Side-chain substitutions in a minibinder against a nucleoside triphosphate pyrophosphatase

The site on this alphaproteobacterial nucleoside triphosphate pyrophosphatase posed a mixed chemical problem. Largely made of loops, it presented hydrophobic side chains among charged residues and accessible backbone groups, so a binder had to cover nonpolar surface while providing partners for the polar atoms it buried. All structures and effects on binding described here were predicted from computer models of the interface, and none was measured.

Target sequence: MLASKSRVRSRLLKRAGVDFFVRPPDVDEAVVKKKAGNVSTKKLARILAETKARQVSSDFTDALVIGADQVLECQGVLFDKPAGKKAAREHLMKLRGKTHHLTCSVCVAQRGEIIWCQTDRADMTMLNFSNDFVEYYMEKAGDNIQASVGAYRLEDIGIQLFESIRGDYFTILGLPLLPLLDFLRTKNGVFK

Starting binder, 63 residues: MYSDEEVRKMIFDQLRYQYEIPEEEAEALAERFIERSGGGDYRELLKRFMEFIEENRDDFFSR

Co-folded model of the target and the binder:
């Protein structure tokens, strides 16, 4: 079972040939972040991923439940999903010409307990694009700009924002897929 | 293990979140699934749902 609202995570898992139901987690991430306090991006991503998987797993005791979270940090500042078009523009202007870091955790819960977790990181260097390019990009990206941290989707037009990328493609998209599949192979009835 | 109401909600959510089916169609498809399927655990329901999607593939993509 996938404990996520993310279409990207769902699509990645589906294209990998994994059969699953989706259950959106009922977790207030802002509250979890406040309670976690001043922690590393690795620890924050893990806490959020585990909270989502654990919350859904308590209702589906006969399933393995996958949780995930991705944290964007640039120069010590955390970036959330933009709350609108204006916020998305502001994020792009803060990130342009800089290197930011994507830290993604994936975990599996069974019967309300975390039985596996992994965290991976990618380094993302944006071009110092113009204000006119920001407006062009935002128009082309449409409503998808609000669905992801950093106001981009690398699998779409978002690749045009970048000078260089260092890290696993699936981790950048929001799901460390290869280590997840390795773990799932150790579980009976997930892969035949 | 799952009531019919629980199964209806599970199936409706998949149709909406994974397959982007409009609400009224998703309600009708979830009801068709319940009428054709017995009870079962998570894995049995998942297998039946994957079969149901395959059987109705043209209905999803022919509109």
């Amino acid at each position: 079972m996938l404990a996520s609202k993310s279409r990207v995570r769902s699509r990645l898992l589906k294209r990998a040939g994994v059969d699953f139901f989706v259950r959106p987690p009922d977790v207030d991430e802002a509250v979890v972040k406040k309670k976690a306090g001043n922690v590393s991006t690795k620890k924050l991503a893990r806490i959020l991923a585990e909270t989502k998987a654990r919350q859904v797993s308590s209702d589906f005791t006969d399933a393995l439940v996958i949780g995930a979270d991705q944290v964007l940090e640039c120069q010590g500042v955390l970036f959330d999903k933009p709350a609108g078009k204006k916020a998305a523009r502001e994020h792009l202007m803060k990130l342009r010409g800089k290197t930011h870091h994507l830290t993604c955790s994936v975990c599996v819960a069974q019967r309300g307990e975390i039985i596996w977790c992994q965290t991976d990181r990618a380094d993302m260097t944006m071009l110092n694009f113009s204000n006119d390019f920001v407006e062009y990009y935002m128009e082309k990206a449409g409503d998808n700009i609000q669905a992801s941290v950093g106001a981009y989707r690398l699998e779409d037009i978002g690749i045009q924002l970048f000078e260089s990328i260092r890290g696993d493609y699936f981790t950048i998209l929001g799901l460390p897929l290869l280590p997840l599949l390795d773990f799932l192979r150790t579980k009976n009835g997930v892969f035949k | 293990m799952y009531s019919d109401e629980e199964v209806r909600k599970m199936i409706f959510d998949q149709l909406r979140y994974q397959y982007e089916i409009p609400e009224e169609e998703a309600e009708a498809l979830a009801e068709r699934f319940i009428e054709r399927s017995g009870g079962g655990d998570y894995r049995e329901l998942l297998k039946r749902f994957m079969e149901f999607i395959e059987e109705n593939r043209d209905d999803f993509f022919s509109r």

Each variant was made from, and compared with, the best design up to that point, termed the reference. Substitutions always refer to the binder.

(1) Gln14 to Met, in helix 1, was expected to reduce affinity. Glutamine had packed against target Phe21 and Val22 and hydrogen-bonded to the Val22 backbone. Methionine extended the packing to target Phe20 but lost that bond, and binder Gln18 lost its bond to the Phe20 backbone. The added nonpolar contact apparently did not compensate.

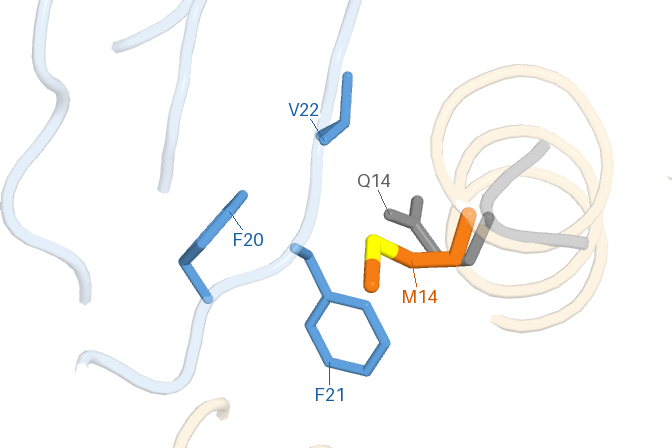
Gln14 to Met beside target Phe20, Phe21 and Val22, with the old side chain in gray, the new one in orange and target residues in blue. Each close-up shows one of several predicted models, with close polar atoms joined by dashes; only those that persist from model to model count as bonds in the text.

(2) Tyr42 to Ile with Leu46 to His, both in helix 3, was expected to reduce affinity sharply. Tyr42 had hydrogen-bonded to the backbone of target Met1 and Phe21 and packed against these residues, Asp62 and Ala63. Leu46 had covered target Asp19, Phe20 and Phe21. No reliable pose emerged, and either the missing hydroxyl or the polar histidine could have been responsible.

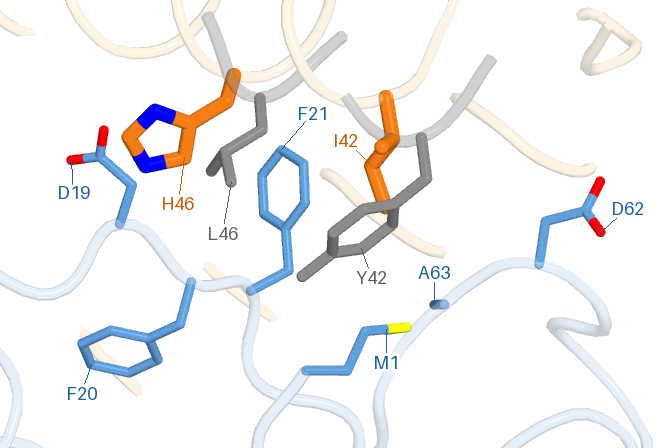
Tyr42 to Ile and Leu46 to His, with target Met1, Asp19, Phe20, Phe21, Asp62 and Ala63.

(3) For Tyr42 to Leu with Arg43 to Tyr, the prediction was lower affinity. Leucine packed against target Met1, Phe21 and Phe60 but retained none of the hydrogen bonds of Tyr42. Arg43 had bonded to the backbone of target Gly189, whereas its replacement only grazed target Lys192. Both losses may have contributed.

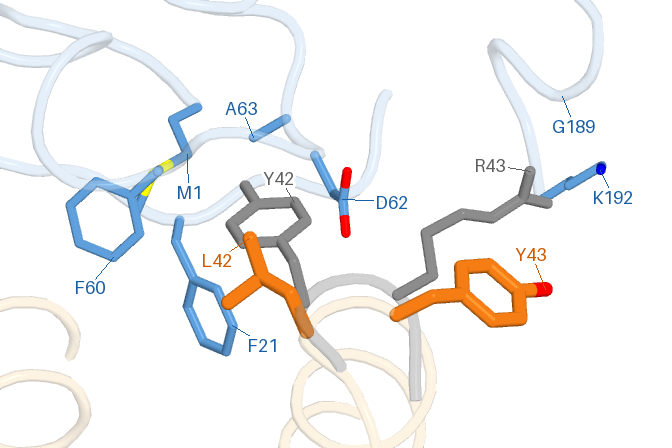
Tyr42 to Leu and Arg43 to Tyr, with target Met1, Phe21, Phe60, Asp62, Gly189 and Lys192.

(4) Met1 to Tyr with Leu45 to Tyr was expected to weaken binding greatly. The binder's N-terminal methionine had made no persistent contact, while Leu45, in helix 3, had rested on target Phe21. The variant could not be placed with confidence. Crowding around Phe21 was a plausible cause, although the substitutions were not separated.

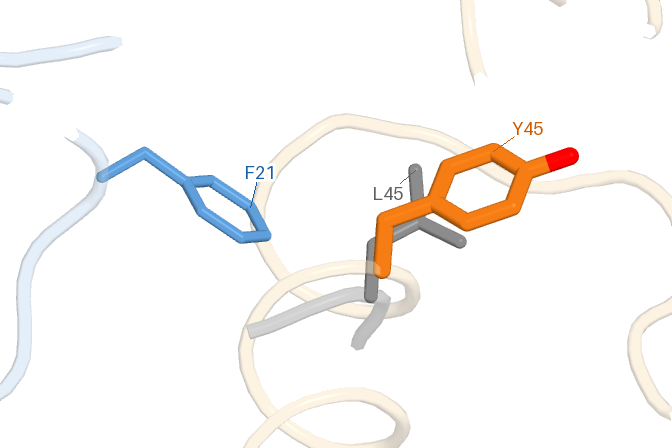
Leu45 to Tyr beside target Phe21.

(5) Ile11 to Leu with Phe49 to Ile brought a large drop in expected affinity. The original residues had packed against target Phe21 from helices 1 and 3, respectively. Although both replacements were hydrophobic, the modelled binding mode became uncertain, suggesting that side-chain shape mattered at one or both positions.

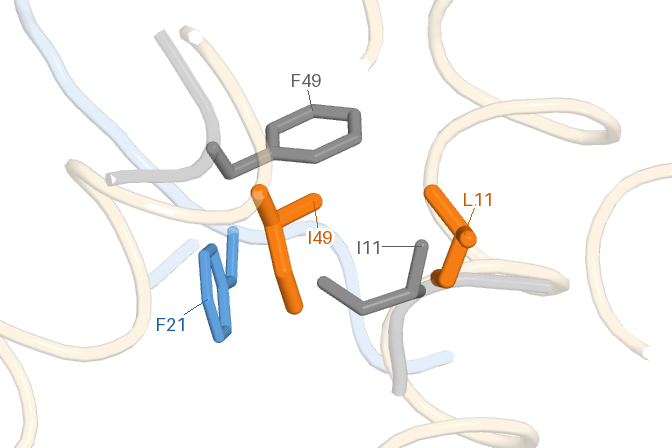
Ile11 to Leu and Phe49 to Ile around target Phe21.

(6) Gln14 to Phe was expected to reduce affinity severely. No dependable pose was obtained. Like methionine, phenylalanine had no side-chain donor for the backbone of target Val22, and its rigid ring may also have been too bulky beside target Phe21.

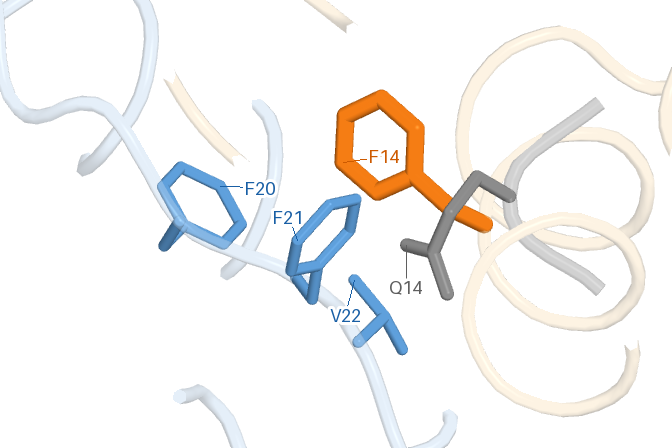
Gln14 to Phe beside target Phe20, Phe21 and Val22.

(7) Met1 to Trp lowered the predicted affinity. Neither residue touched the target consistently from the binder's N-terminus, so the contacts did not explain the decline.

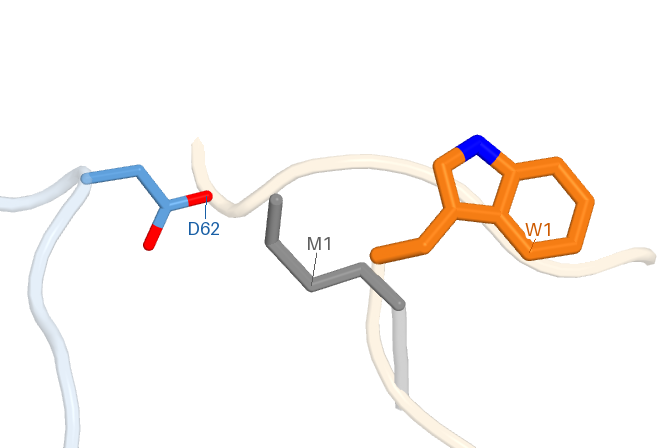
Binder Met1 to Trp, shown with target Asp62.

(8) With Asp41 to Glu and Tyr42 to Glu, affinity was expected to fall steeply. Asp41, in the loop before helix 3, already lay near the like-charged target Asp62. The variant kept that charge and put another in place of the tyrosine ring. Repulsion and lost packing could both account for the absence of a credible pose.

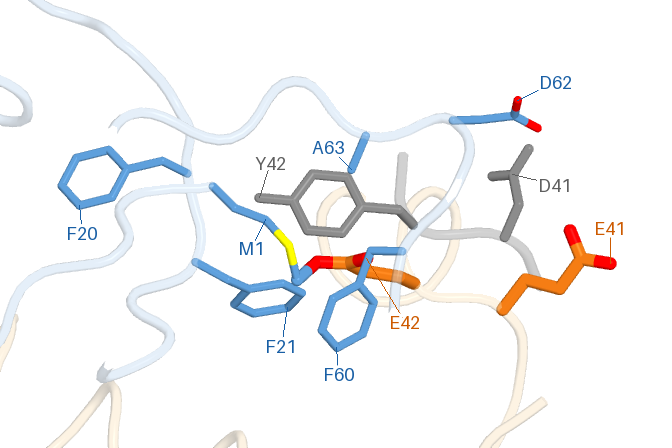
Asp41 to Glu and Tyr42 to Glu, with target Met1, Phe21, Phe60, Asp62 and Ala63.

(9) Tyr42 to Leu with Leu45 to Met was expected to reduce affinity. Met45 preserved the contact with target Phe21, while Leu42 again packed against target Met1, Phe21 and Phe60 without hydrogen bonding. The salt bridge from binder Asp13 to target Arg23 also disappeared. The resemblance to variant 3 pointed toward position 42, without isolating it.

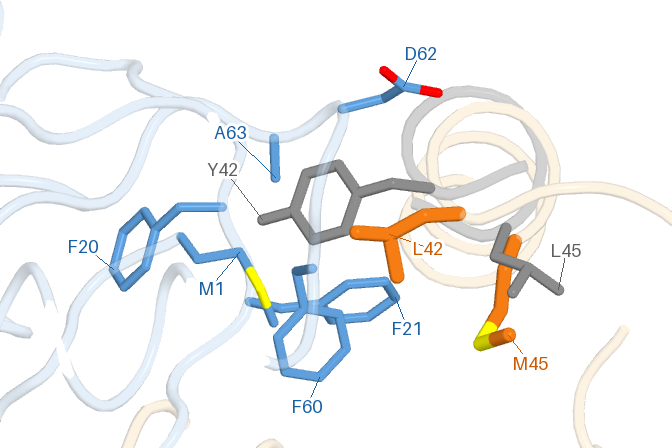
Tyr42 to Leu and Leu45 to Met, with target Met1, Phe21, Phe60, Asp62 and Ala63.

(10) A marked reduction in affinity was predicted for Leu45 to Arg. Unlike leucine, arginine made no stable contact with the target. The pose shifted, separating binder Met10 from target Phe21 and binder Tyr2 from target Asp62. A charged side chain was probably ill suited to the nonpolar surroundings of Phe21.

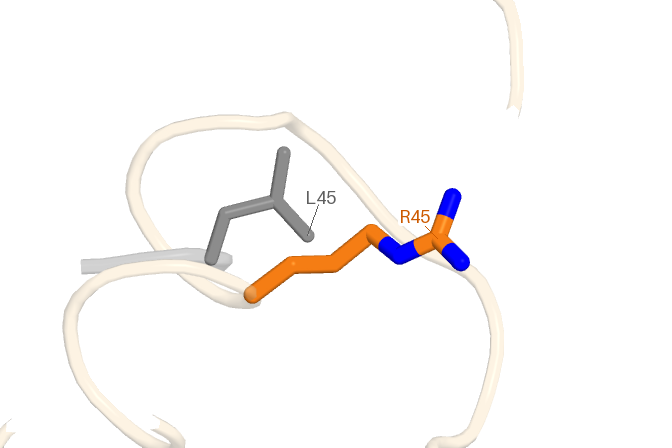
Leu45 to Arg, with the old binder laid onto the new pose and no target residue near enough to be drawn.

(11) Tyr42 to His was expected to reduce affinity substantially. This single substitution left no trustworthy pose, showing the sensitivity of the position itself. Histidine is aromatic and can form hydrogen bonds, but it was presumably too short to reach the backbone of target Met1 and Phe21 while reproducing the packing of tyrosine.

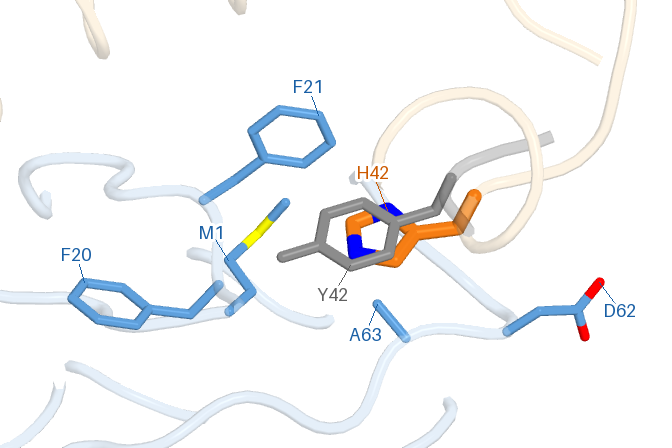
Tyr42 to His, with target Met1, Phe20, Phe21, Asp62 and Ala63.

(12) Met10 to Leu, in helix 1, was expected to enhance affinity, and this variant became the reference. Both side chains packed against target Phe21 and Phe60, and binder Tyr17 lost its contact with target Pro24. The less flexible leucine may have suited this setting, but the contacts offered no clear explanation.

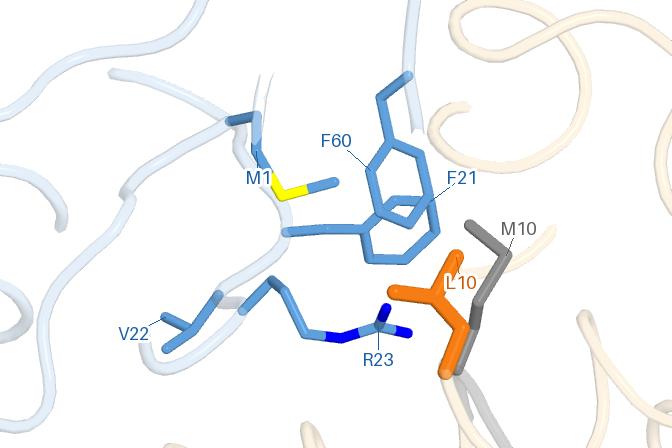
Met10 to Leu, with target Met1, Phe21, Val22, Arg23 and Phe60.

(13) Tyr2 to Arg with Gln18 to His left the expected affinity essentially unchanged, and neither was retained. In the N-terminal loop, Arg2 still packed against target Phe60 and replaced the tyrosine's hydrogen bond to target Asp62 with a salt bridge. In helix 1, His18 lost the bond to the target Phe20 backbone but added packing against target Ser10. Each may have been neutral, or their effects may have cancelled.

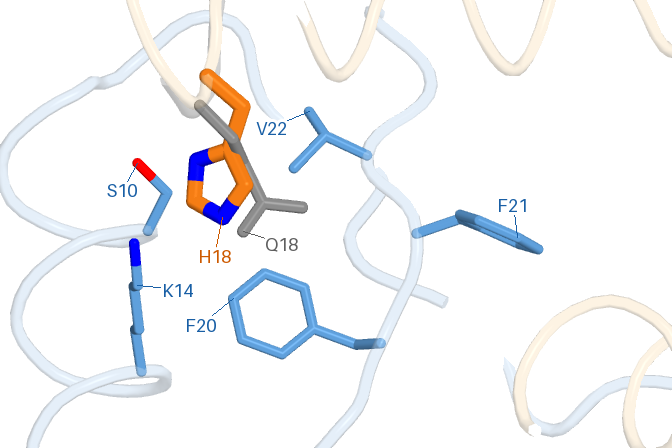
Gln18 to His, with target Ser10, Lys14, Phe20, Phe21 and Val22.

(14) Gln14 to Thr enhanced the predicted affinity and was carried forward with Leu10. Threonine gave up packing against target Val22 but kept both the hydrogen bond to its backbone and the contact with target Phe21. Binder Leu10, Asp13 and Tyr17 gained contacts with target Met1, Pro24 and Lys5, respectively. A shorter side chain that still supplied the bond, unlike methionine or phenylalanine, may have let helix 1 sit closer.

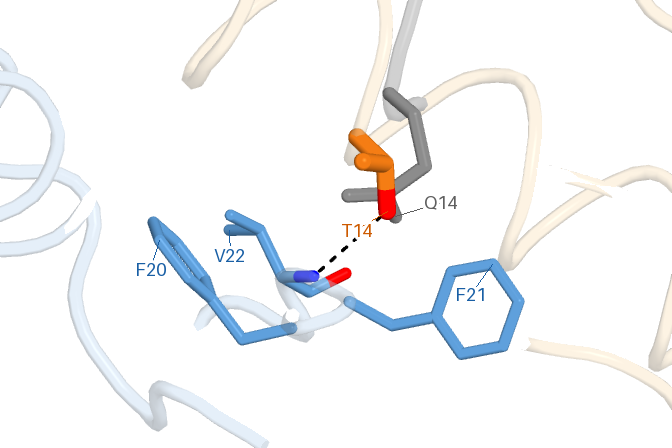
Gln14 to Thr beside target Phe20, Phe21 and Val22.

(15) Leu10 to Met with Gln18 to Ala was expected to enhance affinity further, giving a new reference. The restored methionine packed against target Phe21 and Phe60 but not target Met1. Ala18 lost the bond to the target Phe20 backbone, yet still packed against that residue and bonded to target Lys14 through its own backbone. Because leucine had earlier been preferred at position 10, alanine was the likelier source of the gain, though it was not tested alone.

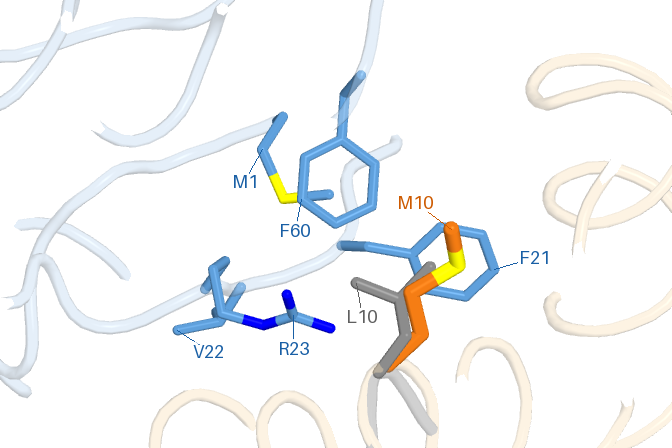
Leu10 to Met, with target Met1, Phe21, Val22, Arg23 and Phe60.

(16) Tyr2 to Leu with Ala18 to Thr was expected to reduce affinity strongly. Leu2 kept the contact with target Phe60 but, unlike tyrosine or arginine, did not engage target Asp62, which also lost its contacts with binder Tyr42. Thr18 packed against target Lys14 and Phe20 but lacked the backbone bond to Lys14. Either set of losses could have driven the decline.

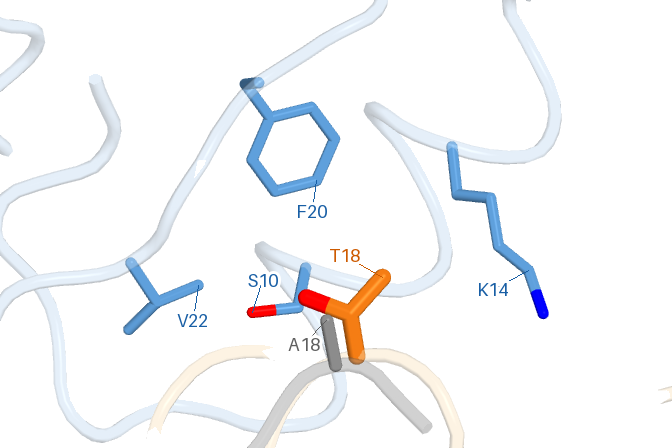
Ala18 to Thr, with target Ser10, Lys14, Phe20 and Val22.

Variant 15 was the best design overall, with a confidently modelled interface and a predicted affinity well above that of the starting binder. As position 10 had reverted, it differed from the start only by Gln14 to Thr and Gln18 to Ala.

Final binder: MYSDEEVRKMIFDTLRYAYEIPEEEAEALAERFIERSGGGDYRELLKRFMEFIEENRDDFFSR

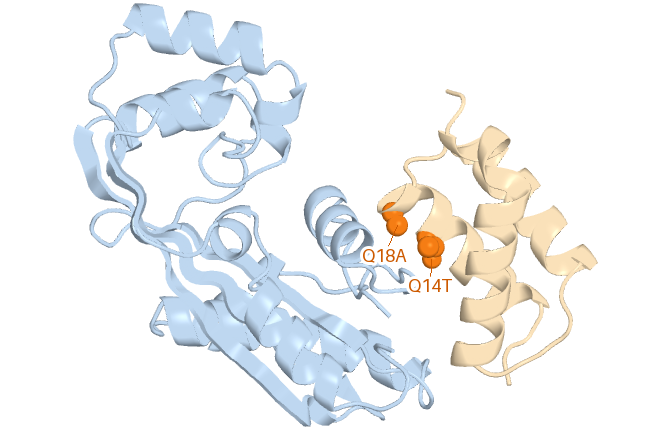
The final complex, with the target in pale blue, the binder in pale orange and side chains that differ from the start as orange spheres.

The predictions favored a close-fitting hydrophobic enclosure of target Phe21, formed by methionine or leucine at binder position 10 together with Ile11, Leu45, Leu46 and Phe49. Tyr42 combined packing with hydrogen bonds to the target backbone, and every variant lacking it fared worse. Helix 1 did best with a small hydrogen-bond donor at position 14 and, less certainly, alanine at 18. Position 2 appeared to need a side chain able to pack against target Phe60 and bond to target Asp62. Salt bridges from binder Asp13 to target Arg23 and from binder Glu20 to target Arg7 and Arg11 completed the interface, although neither binder position was varied. The models argued against large nonpolar residues at position 14, a positive charge at 45, tryptophan at 1, and reshaping the side chains at 11 and 49 together.